The target is a HicB family antitoxin from a type II toxin-antitoxin system of Acidobacteriota, possibly a single domain of the protein. The site spans strands near both ends of its chain, plus neighbouring helices and loops.

Target sequence: MKFEGRVWKERGTRHWLVEVPILDVMTQGSTKADAFRMIADAIEELVGRKGFKVSVYPRGDGSFTVGSDRESEWIALMLRRQREAHHLTLAEVARRLGQKSPNAYARYEQGRSRPTVAKLEELLKAIDPGLEPVLKIA

The 65-residue minibinder begins with a strand that lies along the target's strands, while its helices reach an adjoining surface.

Starting design: SIVLYLERPGYDERLEEVRREIEAILDSGASDEEILEKLRELKRENKEFSTILKYYIRKIKARMR

Predicted starting complex, target first:
Amino acid sequence: MKFEGRVWKERGTRHWLVEVPILDVMTQGSTKADAFRMIADAIEELVGRKGFKVSVYPRGDGSFTVGSDRESEWIALMLRRQREAHHLTLAEVARRLGQKSPNAYARYEQGRSRPTVAKLEELLKAIDPGLEPVLKIA
Amino acid sequence: SIVLYLERPGYDERLEEVRREIEAILDSGASDEEILEKLRELKRENKEFSTILKYYIRKIKARMR
């Protein structure tokens, strides 16, 4: 599973801006290639696990995709970043899911459980009911 | 490969409005202190776009030093 990012030259500067909105992460580089390295490094730092690798796949139109071969940890990162961006605790998300304890939800953010597509939609809508998750084959 | 998108109704329109407001603040001719204050206010009013606003706030703070 991959996420979309955007890269563009900042108006009035020599900097390249780069972001992956679903992960709530933004940084800059001195060149386009440097911006890709900087966003990969920033995401890897967010995970903080030895050997966790982020790959960047440019599209040539100011967009790119990011992915990892460690998909359960990758989805776990995305869920954590979405929850934190909404200022929610694990307990608050678990409550929205109708769960008595945060433990079942917490397993998804720990990378210990891989959600099905239907489960992933449920988890994301518990974080933000206004979200419309869309999967595209590219 | 499969790409996941999180869509929100009206998101692109709201983002474009915030981007125009950022540009207006940056191009206002105001002092860096005033620009910073306005960016912080815009961030409080637009929590959905906190990350791009945090970036510009950090940029202005670095410029003031």

All structures and binding effects here are computed, not measured. Each mutant is compared with the baseline, the best design so far.

## Mutant 1

What do E7L and P9A do at the strand's end?

Result: The modelled interface is essentially unchanged, and the baseline stays. Leu7 removes a like-charge pairing with target Glu132 while keeping the backbone hydrogen bond to it. The binder's Pro9 had little contact to lose.

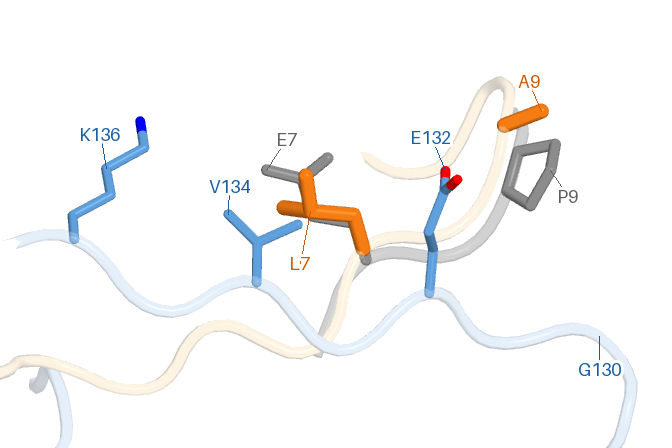
E7L and P9A near target Glu132 and Val134, with old side chains gray, new ones orange and target residues blue. Only one of the repeated predictions is pictured each time, with dashes for its possible hydrogen bonds; the text follows the consensus of the predictions, so the two can differ.

## Mutant 2

Do the conservative mutations V3L, D27E and Y55F matter?

Result: Predicted binding holds level, so none is kept. Leu3 reproduces valine's contacts. Glu27 loses the salt bridge to target Arg11, and Phe55 trades a hydrogen bond to target Gln28 for wider packing.

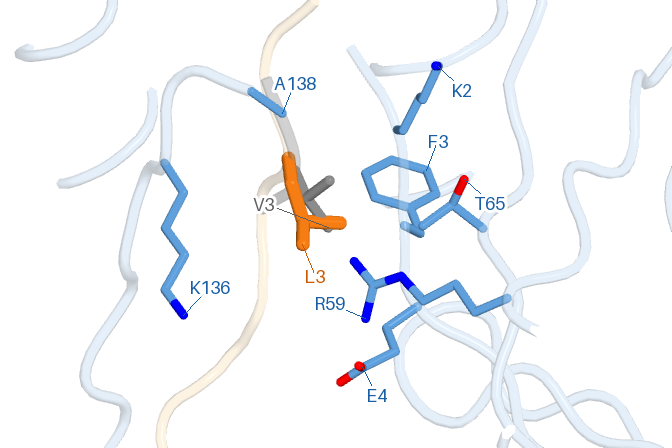
V3L beside target Lys2, Phe3 and Thr65.

## Mutant 3

What happens with L4R and Y5F in mid-strand?

Result: The modelled interface improves, and both mutations are kept. Arg4 gives up leucine's hydrophobic packing and only grazes the target, while Phe5 settles against target Phe3. Elsewhere, binder Glu7 gains a salt bridge to target Lys136, and binder Tyr11 a hydrogen bond to target Glu19. These may help, but the mutated residues' own contacts do not explain the gain.

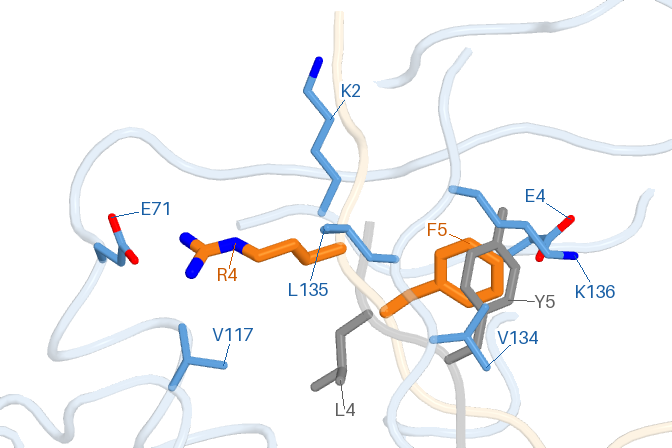
L4R and Y5F near target Lys2, Val134 and Leu135.

## Mutant 4

How do the charge-preserving swaps R19K, K54R and K59R fare?

Result: This mutant is expected to be a stronger binder and becomes the baseline. Binder positions 19 and 54 keep their target partners, Trp8 and Asp24. Arg59 forms a salt bridge to target Glu10 that the previous baseline lacked, so its longer reach may contribute.

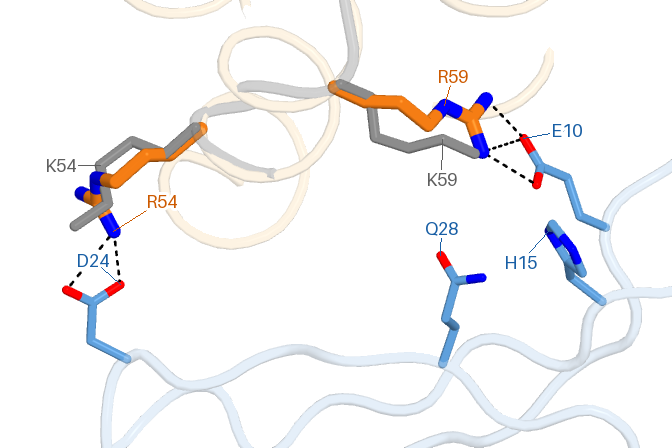
K59R and K54R with target Glu10 and Asp24.

## Mutant 5

What follows from L6Y, E23H and I52L?

Result: The modelled interface improves, and all three carry forward. In a shifted pose, Tyr6 lies against target Leu120, Leu124 and Pro133 and hydrogen-bonds to Glu121; a ring with a polar tip plausibly suits this acid-edged hydrophobic patch. His23 exchanges a salt bridge to target Arg11 for a hydrogen bond to target Glu10, while Leu52 keeps the same partners. The strand also gains backbone bonds to target Lys136 and Ala138. No single mutation can take the credit.

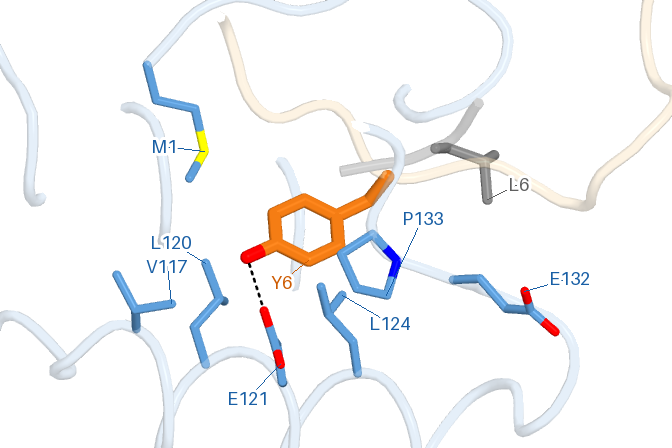
L6Y among target Leu120, Glu121, Leu124 and Pro133.

## Mutant 6

How does the strand respond to Y6H and E7V?

Result: A weaker binder is expected, and the baseline stands. His6 leaves tyrosine's patch for target Glu4, Val134 and Lys136, and Val7 cannot keep the salt bridge to that lysine. The strand's backbone changes partners, suggesting a less favorable alignment.

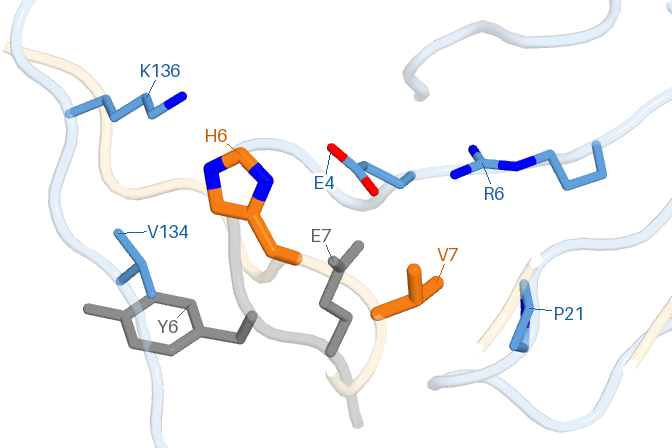
Y6H and E7V near target Glu4 and Lys136, with the old binder overlaid on the new pose.

## Mutant 7

What about V3S, F5W and H23F?

Result: The modelled interface deteriorates sharply, and the mutant is dropped. It has no reliable placement, so its contacts cannot be read. Tryptophan may be too bulky for the space binder Phe5 fills beside target Phe3 and Thr65, but the other mutations could also be responsible.

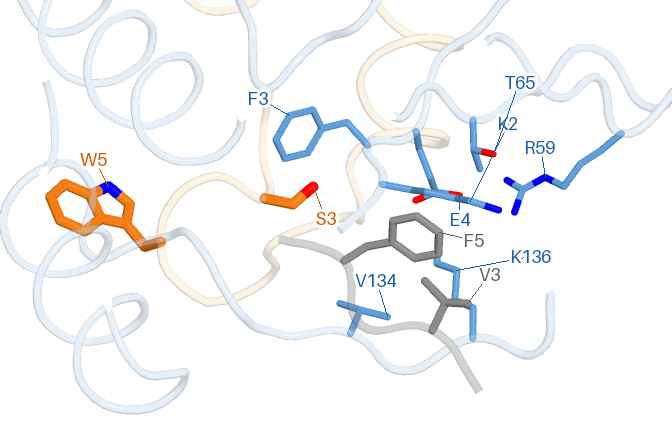
F5W and V3S, overlaid on the earlier pose, near target Phe3 and Thr65.

## Mutant 8

Where do the polar substitutions V3D and F5S lead?

Result: This is expected to be a much weaker binder and is set aside. Neither new residue holds a steady contact, and the pose moves. Valine and phenylalanine favor strands and offer nonpolar surface, qualities probably missed here.

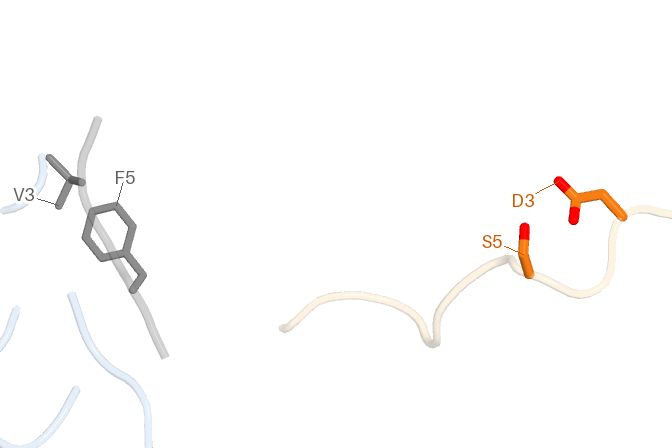
F5S and V3D, with the old binder overlaid on the new pose and no target residues drawn.

## Mutant 9

What is the effect of I2D with Y11F?

Result: The modelled interface deteriorates greatly, leaving the baseline in place. No dependable pose emerges. Aspartate puts charge where binder Ile2 touched target Leu135, and Phe11 lacks the hydroxyl that bonded to target Glu19. Either could be costly.

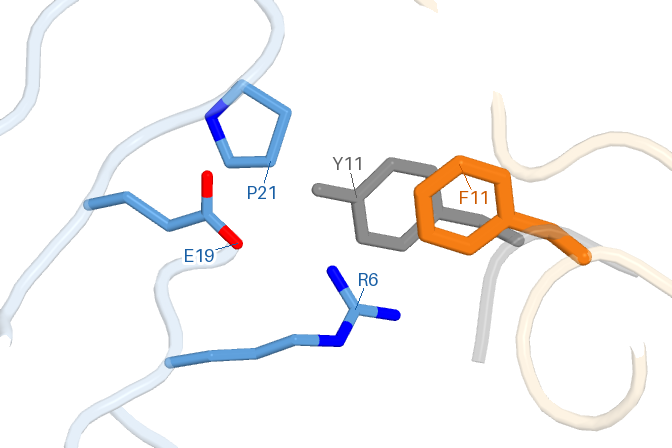
Y11F beside target Arg6, Glu19 and Pro21.

## Mutant 10

How do S1Y, F5Y and R8Q play out?

Result: A far weaker binder is predicted, so none is retained. The pose shifts, with Tyr1 pairing with target Lys2 instead of Ala138. Tyr5 leaves phenylalanine's site and hydrogen-bonds to target Asp128, whose salt bridge to binder Arg8 is gone. The new contacts apparently cannot replace the old.

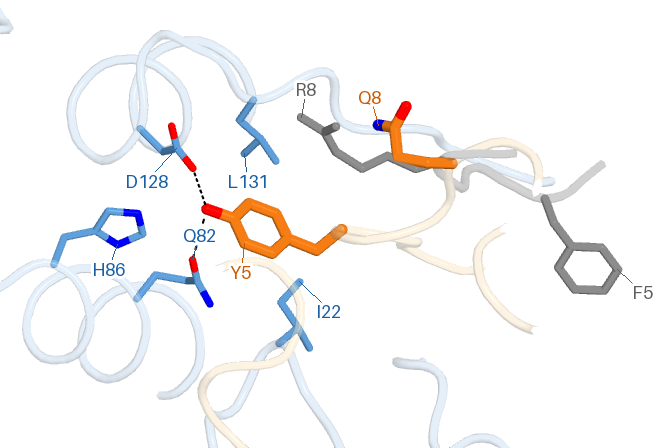
F5Y and R8Q near target Ile22 and Asp128, with the old binder overlaid on the new pose.

## Mutant 11

What if R4L restores the original leucine, alongside L15E and R59N?

Result: The modelled interface deteriorates severely, and the baseline remains. By now binder Arg4 forms a salt bridge with target Glu121, which leucine cannot do. Glu15 loses packing against target Arg6 and Trp8 and sits near target Glu19, probably repelling it. Asn59 forfeits the bridge to target Glu10.

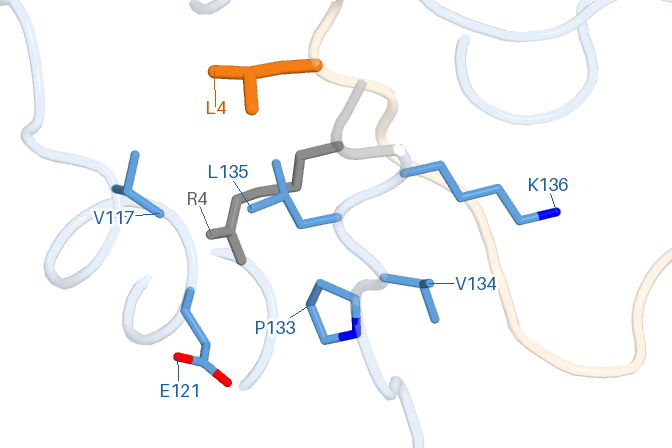
R4L near target Val117, Glu121 and Leu135.

## Mutant 12

What comes of P9A, L15Y and R59H?

Result: The mutant is expected to bind much more weakly and is discarded. Tyr15 adds a hydrogen bond to target Glu19, but Ala9 loses touch with target Glu132, His59 lacks the bridge to target Glu10, and the pose shifts. P9A appeared in a neutral mutant earlier, which tentatively points to the other two.

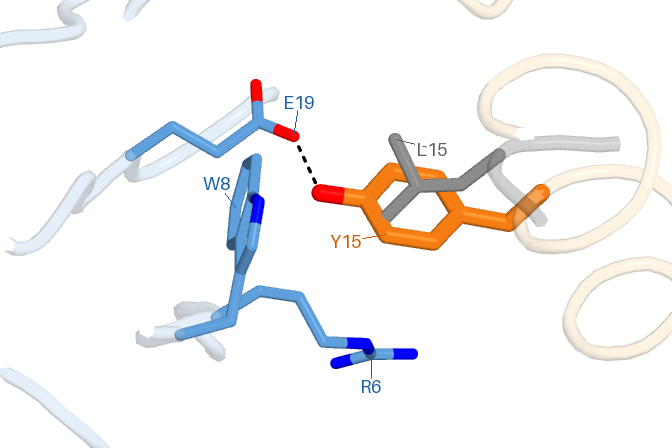
L15Y with target Arg6, Trp8 and Glu19.

## Mutant 13

Does redistributing bulk through I2A, V3Y and Y55V make a difference?

Result: The modelled interface deteriorates markedly, so the baseline holds. Ala2 and Tyr3 only brush the target. Binder Tyr55 covered target Glu10, His15, Leu17 and Met26, whereas valine reaches only the methionine. Lost packing in both regions is a likely cause.

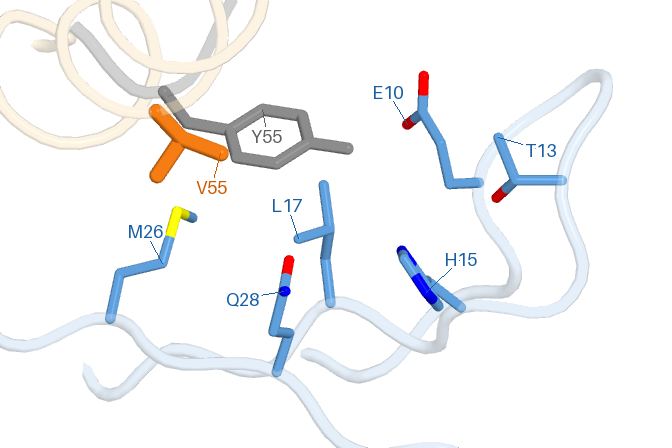
Y55V near target His15, Leu17 and Met26.

## Mutant 14

How do the helices take D12E and Y56K?

Result: A much weaker binder is expected, and neither mutation survives. Its placement is uncertain. In the baseline, binder Asp12 pairs with target Arg6, and binder Tyr56 rests on and hydrogen-bonds to target Glu10. Both replacements carry suitable charges, so shape and reach may matter more.

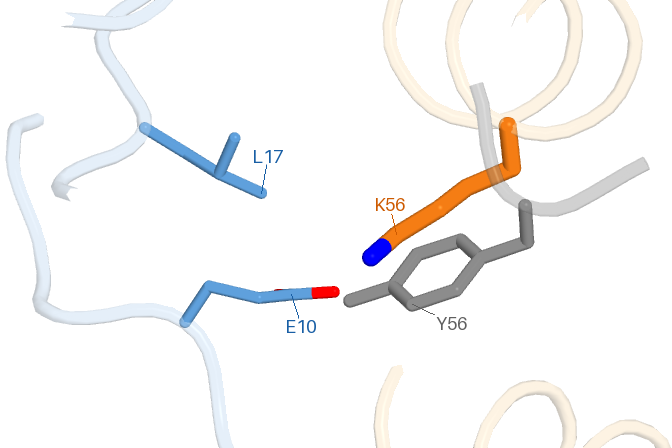
Y56K beside target Glu10 and Leu17.

## Mutant 15

What changes with S1E, F5I and L52Y?

Result: The modelled interface deteriorates, and the baseline is retained. Glu1 adds a salt bridge to target Lys2, and Tyr52 keeps leucine's partners. Ile5 preserves the backbone bond but no longer reaches target Lys2 or Thr65, suggesting it fills the site less well than phenylalanine.

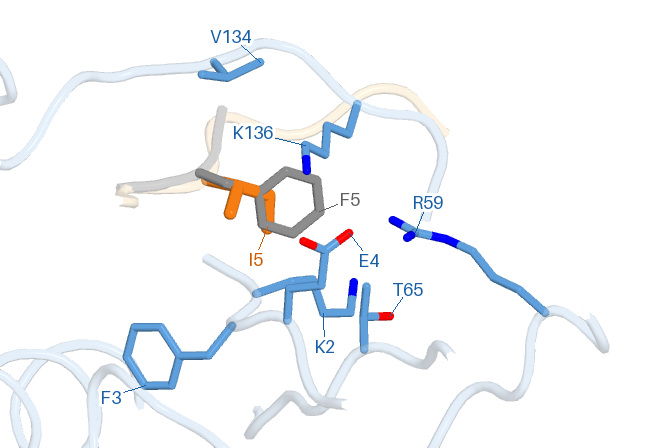
F5I among target Lys2, Phe3, Thr65 and Lys136.

## Mutant 16

What do I2K and the reversion H23E bring?

Result: This mutant is predicted to be a far weaker binder and is not adopted. Glu23 regains its salt bridge to target Arg11, but the binder's new Lys2 loses the packing against target Leu135, and the strand's backbone bonds rearrange. Together with I2D and I2A, this suggests position 2 needs hydrophobic bulk, though none was tested alone.

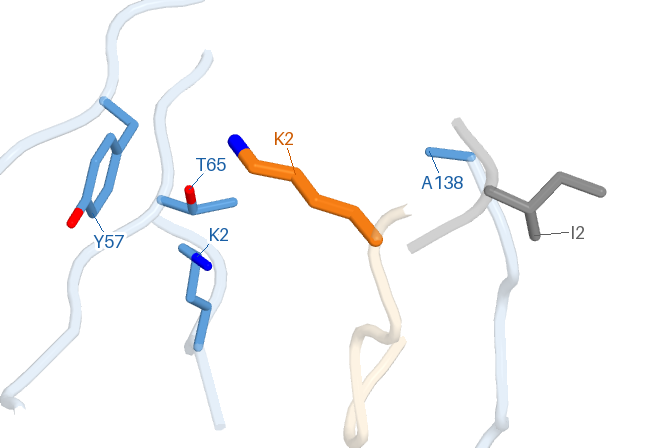
I2K near target Thr65 and Ala138, with the old binder overlaid on the new pose.

## What this target wants

The best design is mutant 5, carrying L4R, Y5F, L6Y, R19K, E23H, I52L, K54R and K59R. Its interface is confidently modelled, and it is expected to be a much stronger binder than the start.

Final design: SIVRFYERPGYDERLEEVKREIHAILDSGASDEEILEKLRELKRENKEFSTLLRYYIRRIKARMR

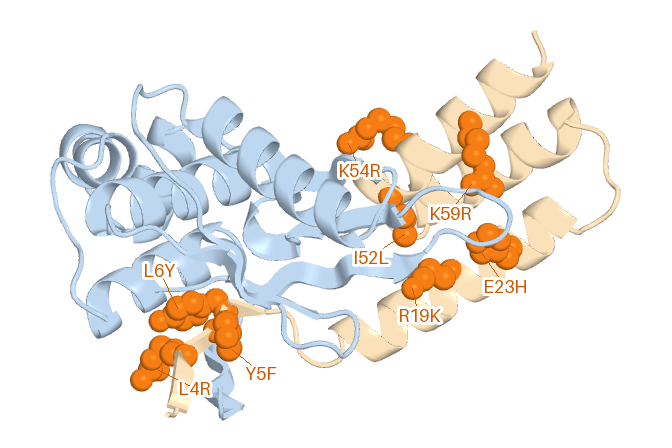
The final complex, with the target pale blue, the binder pale orange and side chains that differ from the start as orange spheres.

Because mutations came in groups, individual preferences are inferences. The predictions favor a binder strand paired with the target backbone from Glu132 to Ala138. Along it, they favor hydrophobic Ile2 against target Leu135, the Phe5 ring beside target Phe3, and Arg4 and Tyr6 combining packing with polar bonds to target Glu121. Binder Glu7 and Arg8 supply opposite charges for target Lys136 and Asp128.

On the helices, the favored binder offers Tyr11's hydroxyl to target Glu19, a short acidic Asp12 to target Arg6, and nonpolar Leu15 and Leu52 to target Trp8. Its aromatic Tyr55 and Tyr56 and long, basic Arg59 surround target Glu10.

The predictions discourage charged or tiny residues at binder position 2, replacing its Phe5, an acid at 15, and removing its interface rings. An extra hydrogen bond or salt bridge is not expected to pay off when it comes with the loss of the strand's favored alignment.